# Reading a Minibinder's Interface with an SRPBCC Domain Protein

The target is an SRPBCC domain-containing protein from Akanthomyces.

Target sequence: MTSIEESITIDAPPSKVWAKLMDLESWAKWNSFVTSIELEPPFDEISVGSRQKITIQPKTDASGDAESYTNVTTSLIPERELRWRGKIFADFVFYTNHWCLLETREQQSGSEIKTVFSQGEDFGGLLAPMVSITGKMTQLKEGYARMNMDLKRAVENDI

Starting binder sequence: MERRELTFEEKAKALSVISESVKEYYKRFGPSPEEIKKSYEYFKDLEENGEFEDVLYDIVKFLN

Predicted starting complex, target first:
């Protein structure tokens, strides 16, 4: 029941948006919220079961320390879906499921193909209420909205 | 992997957040004896293994 979601329309086909997402080294250049994403050994590409260390900058002023977390990829459907699970505590205590979805949007004329990029997070476990009680849920939602705007800019302006 | 010591205020806030979260969880879903026992044993084991401070640190980090 505790969840957040943010969506944005990107003036590019899903293949271009996906290519940017899969270019993990580029994240440090365009993404102001998830400022890095690195595969953990032995993985050399994102795949179901791969582990990624992400670094989050939760505040826009960069005054706070960046925070790093390991995620495990749970779903990968090229140009359509990426999901991962966050591991912090035992699952019954606290877990997160993050999702990214790409949907094709065609204009009425059929001459332009756009992507609706959506991402969200579900929080569960005994401590899940802390995200709403402390205002962390709002902070994370704003961060994903910022990431969505960064991705849109990077895809539309970075040939 | 260096972890700084938490201040008293940070520990107190983390404990308060845990308490309020559990209270809200049980208000929403209703407490069961099995869930109460499982959570008690989980936190007890953390304390006995010297790991509870790591949990508090992770909560403070998450809330920051």
């Amino acid at each position: 029941m505790t969840s957040i979601e943010e969506s944005i329309t990107i003036d590019a086909p899903p293949s271009k948006v996906w290519a940017k997402l899969m270019d993990l080294e580029s994240w440090a250049k365009w993404n102001s919220f998830v400022t890095s994403i690195e595969l953990e050994p032995p993985f050399d590409e994102i795949s179901v079961g791969s582990r990624q260390k992400i670094t989050i900058q939760p505040k826009t002023d960069a005054s706070g320390d960046a925070e790093s977390y390991t995620n495990v990829t749970t779903s990968l459907i090229p140009e359509r879906e990426l999901r991962w699970r966050g591991k912090i505590f035992a699952d019954f205590v606290f877990y997160t499921n993050h999702w990214c979805l790409l949907e094709t949007r065609e204009q009425q004329s059929g001459s332009e193909i756009k992507t609706v990029f959506s991402q969200g997070e579900d929080f569960g476990g005994l401590l899940a209420p802390m995200v709403s009680i402390t205002g962390k849920m709002t902070q994370l939602k704003e961060g994903y909205a910022r990431m969505n705007m960064d991705l849109k800019r990077a895809v539309e302006n970075d040939i | 992997m260096e972890r700084r010591e938490l201040t008293f205020e940070e520990k107190a806030k983390a404990l308060s957040v845990i308490s309020e979260s559990v209270k809200e969880y049980y208000k929403r879903f209703g407490p069961s004896p099995e869930e109460i026992k499982k959570s008690y044993e989980y936190f007890k084991d953390l304390e006995e293994n010297g790991e509870f401070e790591d949990v508090l640190y992770d909560i403070v980090k998450f809330l920051n």

Every structure and every effect below is computed by a structural model; the predictions are likely, but no experiment has verified them.

## The site

The binder is a 64-residue minibinder built from three helices. On the target, the site centers on a helix that includes Leu127, Met130, Val131 and Ile133. Beside it lie the loop from Ile88 to Phe94, the loop residues Gly125 and Leu126, and a strand carrying Glu67, Ser68 and Tyr69. Most of this surface is greasy, with charge at the edges from Asp65, Glu67 and Lys136.

In the starting design, binder helix 1 lies against Leu126, Leu127, Pro129 and Met130. Helix 2 meets Phe92 and its neighbors, while helix 3 covers Phe89, Phe94 and Met130. This design is the first reference. Each mutant is compared with the reference of the moment, and replaces it only if predicted to bind better.

## E9D and K61R

Q: Assume E9D in helix 1 and K61R in helix 3 are introduced. Is binding to the target predicted to drop?

A: No, it is predicted to stay about level, and the reference is kept. Binder residue 9 has no steady target contact with either side chain. At position 61, Lys and Arg both pack against the target's Glu67. Both changes preserve charge, which probably explains why so little happens.

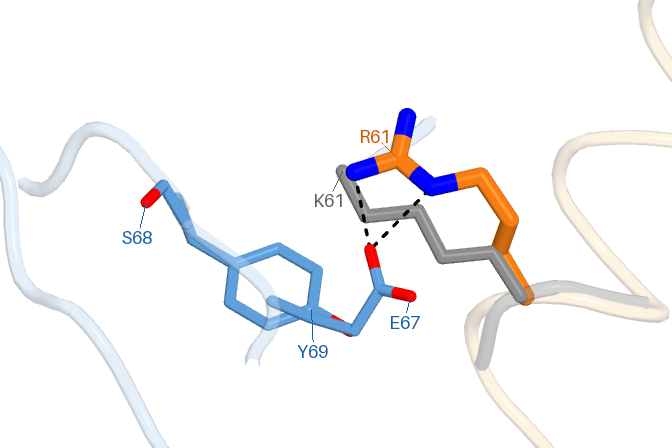
Close-up of K61R near target residues Glu67, Ser68 and Tyr69, with the old side chain gray, the new one orange and the target blue. Each close-up shows one of several predicted models, with close polar atoms joined by dashes; a bond that most other predictions lack is treated as absent in the text.

## I18Q and E24R

Q: What is the net effect on predicted binding when the reference is altered to give the I18Q, E24R mutant, both changes being in helix 1?

A: A large net loss, so the reference stands. Before the changes, the binder's Ile18 lightly touches the target's Leu127, and Glu24 packs against Pro129. Afterwards the model cannot place the mutant reliably, so no new contacts can be read. Gln18 puts a polar group near greasy Leu127, a plausible handicap, but the pair does not show which change does the harm.

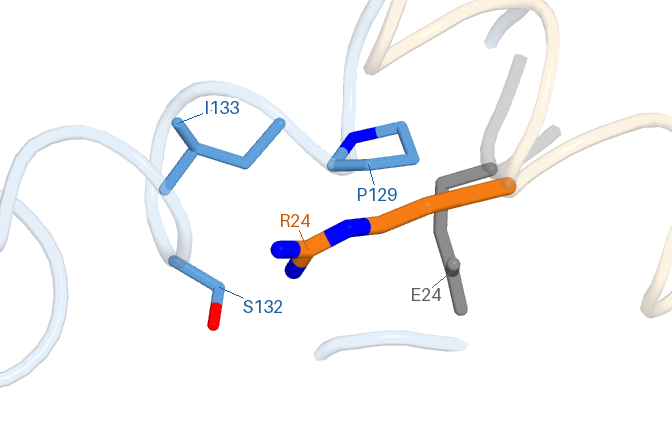
Close-up of E24R near target residues Pro129, Ser132 and Ile133.

## V22L and K61E

Q: Could V22L in helix 1 and K61E in helix 3 cost the binder some of its grip on the target?

A: Yes, the predicted grip loosens, and the reference is unchanged. Leu22 keeps Val22's contact with the target's Leu126 and adds Leu127. Position 61 fares differently: Lys61 packs on Glu67, whereas Glu61 only grazes Glu67 and Tyr69. Two negative charges facing each other likely contribute to the loss, though V22L is not ruled out.

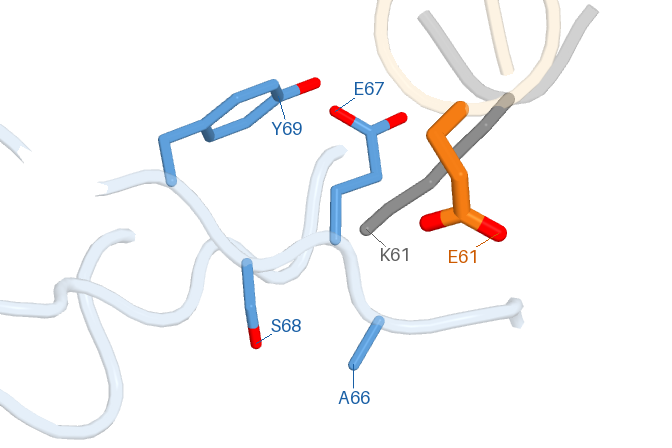
Close-up of K61E near target residues Ala66, Glu67, Ser68 and Tyr69.

## S39R and F62V

Q: Gain, loss or no change in predicted binding from S39R in helix 2 with F62V in helix 3?

A: Loss, and a large one; the reference remains. The binder's Phe62 packs on Phe94, Met130, Val131 and Lys136 of the target, and its backbone hydrogen-bonds to Lys136. Ser39 makes only slight contact with Phe92 and Leu126. The mutant has no dependable modelled pose. Val is much smaller than Phe and not aromatic, so it probably fills this greasy site poorly, but S39R may share the blame.

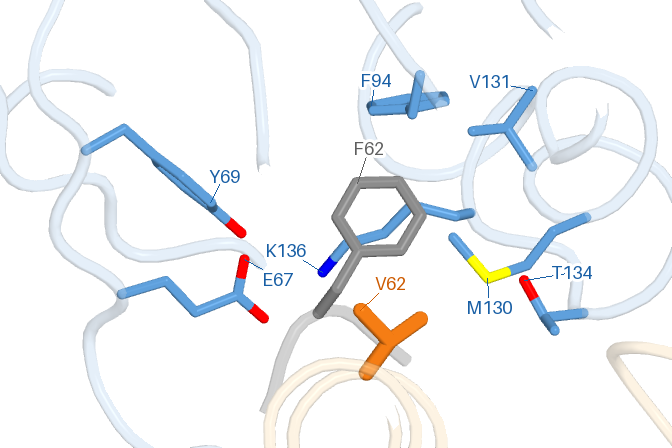
Close-up of F62V near target residues Glu67, Tyr69, Phe94, Met130, Val131, Thr134 and Lys136.

## F62N and L63M

Q: Assume F62N and L63M, neighbors in helix 3, are introduced. Is binding predicted to drop?

A: Yes, it is predicted to drop sharply, and the reference is kept. Phe62 again gives up its place among Phe94, Met130, Val131 and Lys136, while Leu63 starts out packed on the target's Thr134. Where the new side chains settle is uncertain, because the model loses the pose. Asn is small and polar, a likely mismatch for the greasy residues around position 62. The separate effect of L63M is unknown.

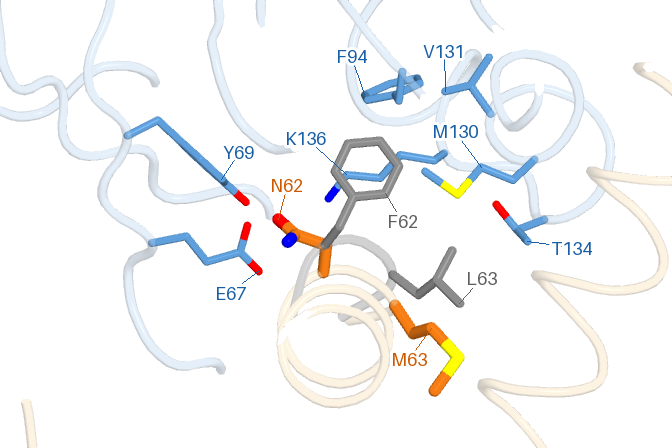
Close-up of F62N and L63M, laid onto the earlier design's pose, near target residues Glu67, Tyr69, Phe94, Met130, Val131, Thr134 and Lys136.

## R28L and F62K

Q: What is the net effect on predicted binding when the reference is altered to give the R28L, F62K mutant?

A: A large net loss, so the reference does not move. Arg28, in helix 1, only brushes the target's Met1 and Thr2, whereas Phe62 sits in the broad contact already described. Once more the mutant's pose is unreliable. Lys62 would bring a positive charge to a greasy patch that also holds the target's Lys136, which is a likely problem, although R28L travels with it.

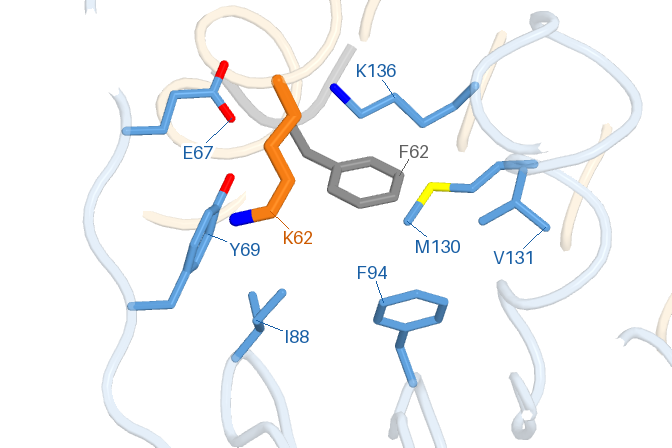
Close-up of F62K, laid onto the earlier design's pose, near target residues Glu67, Tyr69, Ile88, Phe94, Met130, Val131 and Lys136.

## E20A and S39T

Q: Could E20A in helix 1 and S39T in helix 2 cost the binder some of its grip?

A: No, the predicted grip tightens, and this mutant becomes the reference. Residue 20 lightly touches the target's Ile133 before and after. Residue 39 moves from slight contact with Phe92 and Leu126 to firm packing on Leu126, while Tyr42 loses its contact with Ala90. Thr's extra methyl group may help against Leu126, but the gain belongs to the pair.

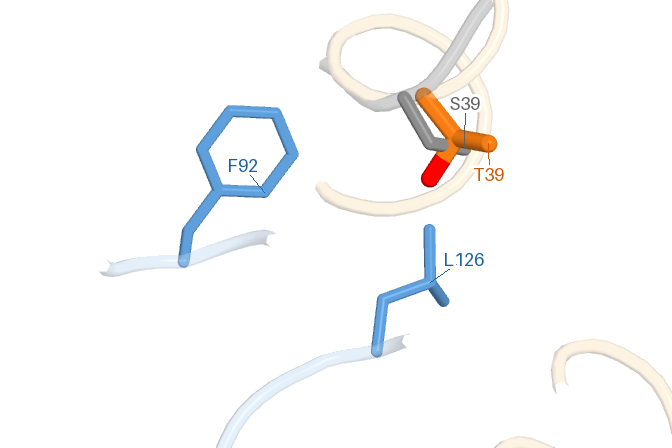
Close-up of S39T near target residues Phe92 and Leu126.

## Y42L and K61W

Q: Gain, loss or no change in predicted binding from Y42L in helix 2 with K61W in helix 3?

A: Loss, again large, and the reference holds. Leu42 still packs on the target's Phe92 and Val93, as Tyr42 does. Trp61 gives up Lys61's packing on Glu67, and its backbone hydrogen-bonds to Tyr69. Elsewhere, Ile18, Leu46 and Phe62 gain contacts, while Asp58 and Ile59 leave Phe89 and Asn64 loses a backbone hydrogen bond to Lys136. Losing a positive charge beside Glu67 may matter, but these mixed contacts do not account for the size of the drop.

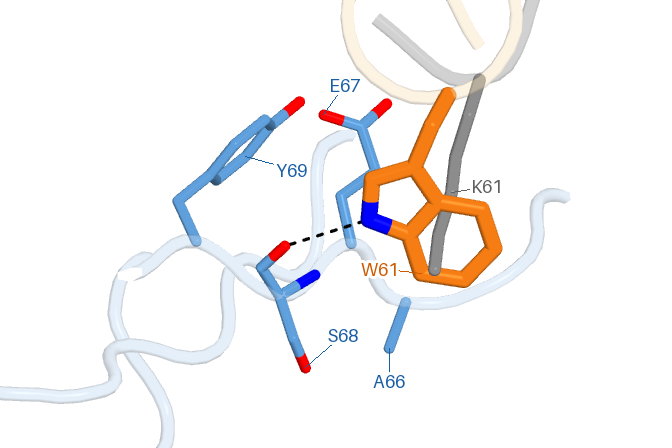
Close-up of K61W near target residues Ala66, Glu67, Ser68 and Tyr69.

## S21F and N64F

Q: Assume S21F in helix 1 and N64F in the loop after helix 3 are introduced. Is binding predicted to drop?

A: Yes, a steep drop is predicted, and the reference is retained. Ser21's side chain hydrogen-bonds to the target backbone at Leu126, Leu127 and Met130. Asn64's side chain does the same at Asp65, and its backbone bonds to Lys136 and Gln139. The mutant has no trustworthy pose. A Phe side chain cannot form such hydrogen bonds, a likely cost at both positions, though their shares cannot be separated.

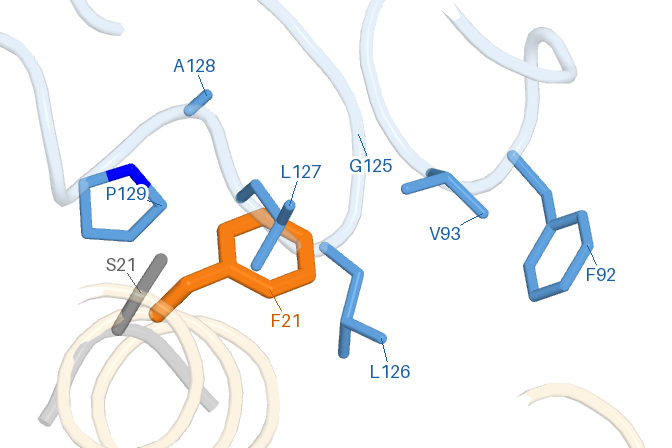
Close-up of S21F, laid onto the earlier design's pose, near target residues Phe92, Val93, Gly125, Leu126, Leu127, Ala128 and Pro129.

## V22I and K38E

Q: What is the net effect on predicted binding when the reference is altered to give the V22I, K38E mutant?

A: Practically none, so the reference stays. Residue 22, in helix 1, packs on the target's Leu126 as Val or Ile. Residue 38, in helix 2, packs on Phe92 as Lys or Glu. Phe92 carries no charge, which may be why reversing the charge at 38 is tolerated.

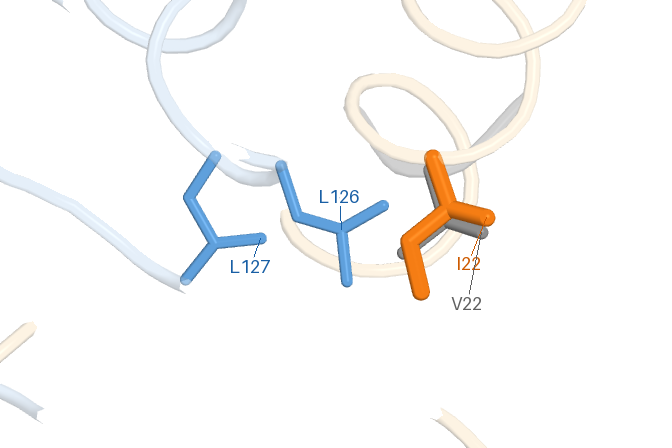
Close-up of V22I near target residues Leu126 and Leu127.

## V22I and K61R

Q: Could V22I and K61R, introduced together, cost the binder some of its grip?

A: No, the predicted grip tightens, and this mutant is the new reference. Ile22 keeps the contact with Leu126. Arg61 still packs on the target's Glu67 and now also reaches Asp65, forming a salt bridge. That added charge pairing is a reasonable explanation, with some doubt: each change also appears in an earlier pair that is predicted to be level.

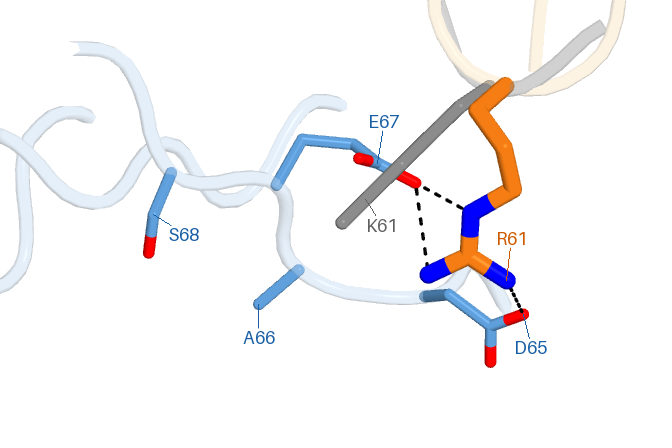
Close-up of K61R near target residues Asp65, Ala66, Glu67 and Ser68.

## I18V and V55F

Q: Gain, loss or no change in predicted binding from I18V in helix 1 with V55F in helix 3?

A: Gain, and the mutant takes over as the reference. Val18 touches the target's Leu127 as lightly as Ile18 does. Phe55 keeps Val55's packing on Phe89 and adds Leu127, while the binder's Ile59 picks up Met130. A larger, aromatic side chain probably suits this greasy spot, although I18V is part of the same result.

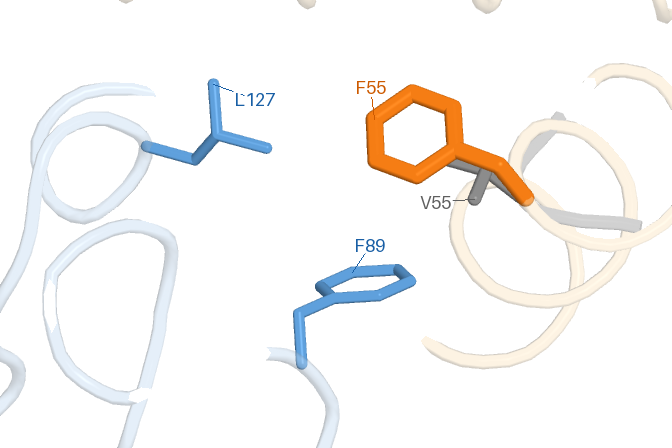
Close-up of V55F near target residues Phe89 and Leu127.

## T39G and I59V

Q: Assume T39G in helix 2 and I59V in helix 3 are introduced. Is binding predicted to drop?

A: No, it is predicted to stay about level, and the reference is kept. Yet contacts are lost: Gly39 merely skims Phe92 and Leu126, Val59 holds Phe89 but not Met130, and Ile22 no longer packs on Leu126. The contacts do not explain why the prediction holds steady.

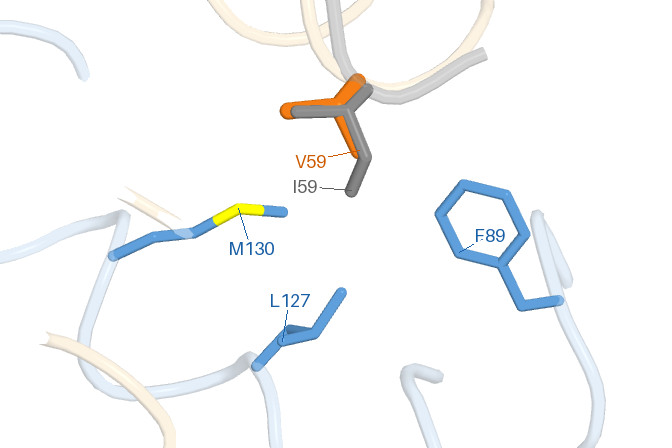
Close-up of I59V near target residues Phe89, Leu127 and Met130.

## F29Y and S32T

Q: What is the net effect on predicted binding when the reference is altered to give the F29Y, S32T mutant?

A: No clear effect, and the reference stays. Neither Phe29, in helix 1, nor Ser32, in the following loop, has a steady target contact. Tyr29 gains only a faint touch on the target's Met1, and Thr32 gains nothing. Changes this far from the main contacts plausibly have little to act on.

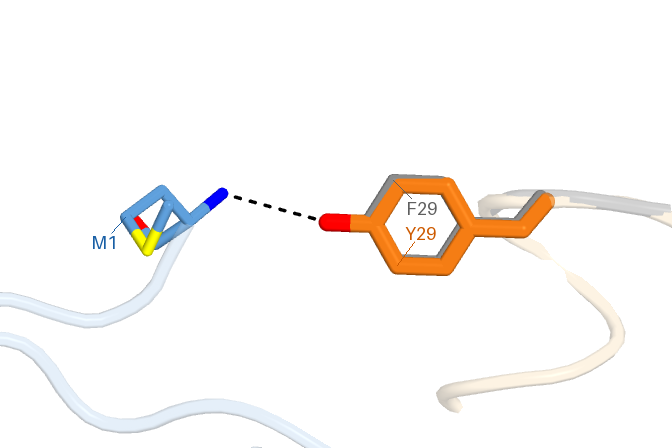
Close-up of F29Y near target residue Met1.

## F55L and F62L

Q: Could F55L and F62L, both in helix 3, cost the binder some of its grip?

A: Yes, the predicted grip loosens, and the reference is unchanged. Leu55 keeps Phe89 but loses Leu127. Leu62 holds Ile88, Phe94, Met130 and the backbone hydrogen bond to Lys136, and gains Tyr69, but no longer packs on Val131 or Lys136. Elsewhere, Phe43 and Leu63 gain contacts and Asn64 loses a backbone hydrogen bond to Gln139. Leu is greasy but smaller than Phe and not aromatic, which may explain the loss; the two positions' shares are unresolved.

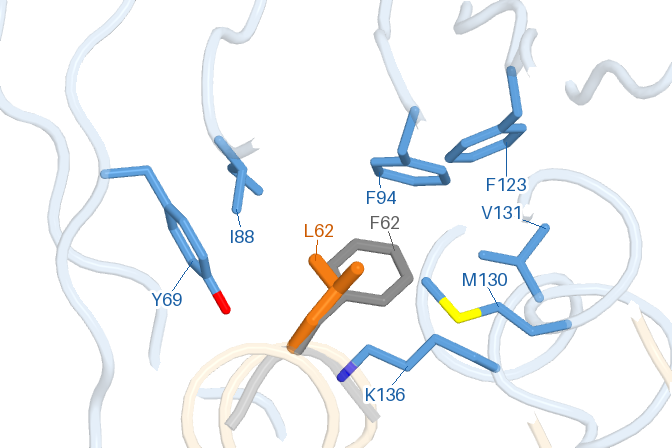
Close-up of F62L near target residues Tyr69, Ile88, Phe94, Phe123, Met130, Val131 and Lys136.

## L15I and K38R

Q: Gain, loss or no change in predicted binding from L15I in helix 1 with K38R in helix 2?

A: No real change, so the reference stands. Residue 15 has no steady target contact as Leu or Ile, and residue 38 packs on Phe92 as Lys or Arg. Both swaps keep the general character of the side chain, which fits the level prediction.

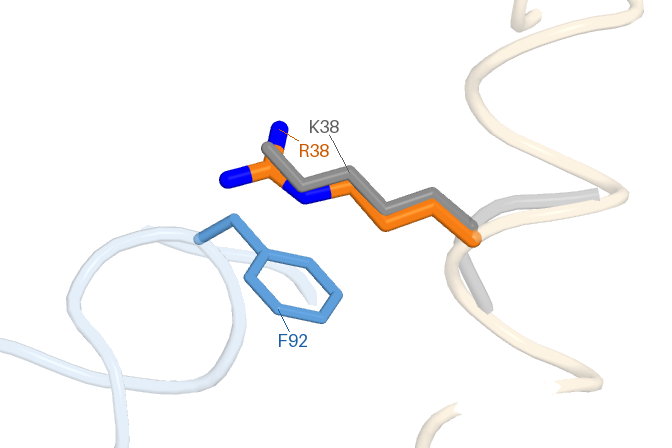
Close-up of K38R near target residue Phe92.

## The final design

The last reference is the overall best, and is predicted to bind far better than the start. It carries I18V, E20A, V22I, S39T, V55F and K61R. In its final modelled pose, Arg61 packs on Glu67 and its side chain hydrogen-bonds to the backbone of Ser68.

Final binder sequence: MERRELTFEEKAKALSVVSASIKEYYKRFGPSPEEIKKTYEYFKDLEENGEFEDFLYDIVRFLN

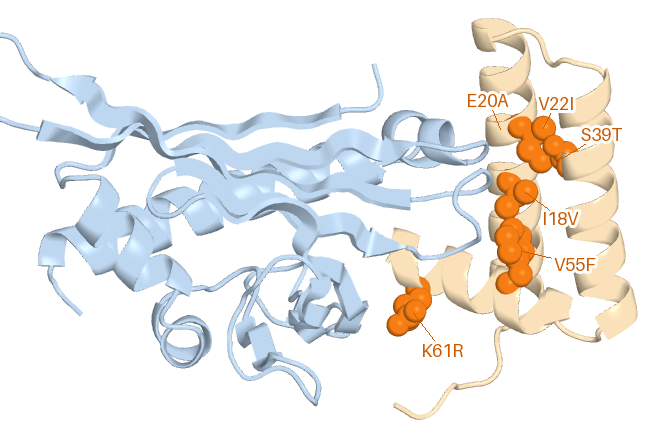
The whole final complex, target pale blue and binder pale orange, with the side chains that differ from the start shown as orange spheres.

## What this target wants from a binder

The predictions favor a large aromatic side chain at position 62, set among Ile88, Phe94, Met130 and Val131. Val, Asn, Lys and Leu there all appear in weaker mutants, each with a partner change. Phe also looks favorable at 55, against Phe89 and Leu127.

Position 61, beside Asp65 and Glu67, favors a positive charge: Lys and Arg serve, while Glu and Trp appear in losing pairs. Positions 21 and 64 probably need their small polar side chains, Ser and Asn, to hydrogen-bond with the target backbone, though they are only tested together.

Against Leu126, Val or Ile suits position 22. Position 39 is less clear, since Thr arrives with a gain but Gly appears in a level pair. Position 38 tolerates Lys, Arg or Glu against Phe92.

What to avoid, on these predictions, is shrinking or charging position 62, placing negative charge at 61, and giving up the hydrogen-bonding side chains at 21 and 64.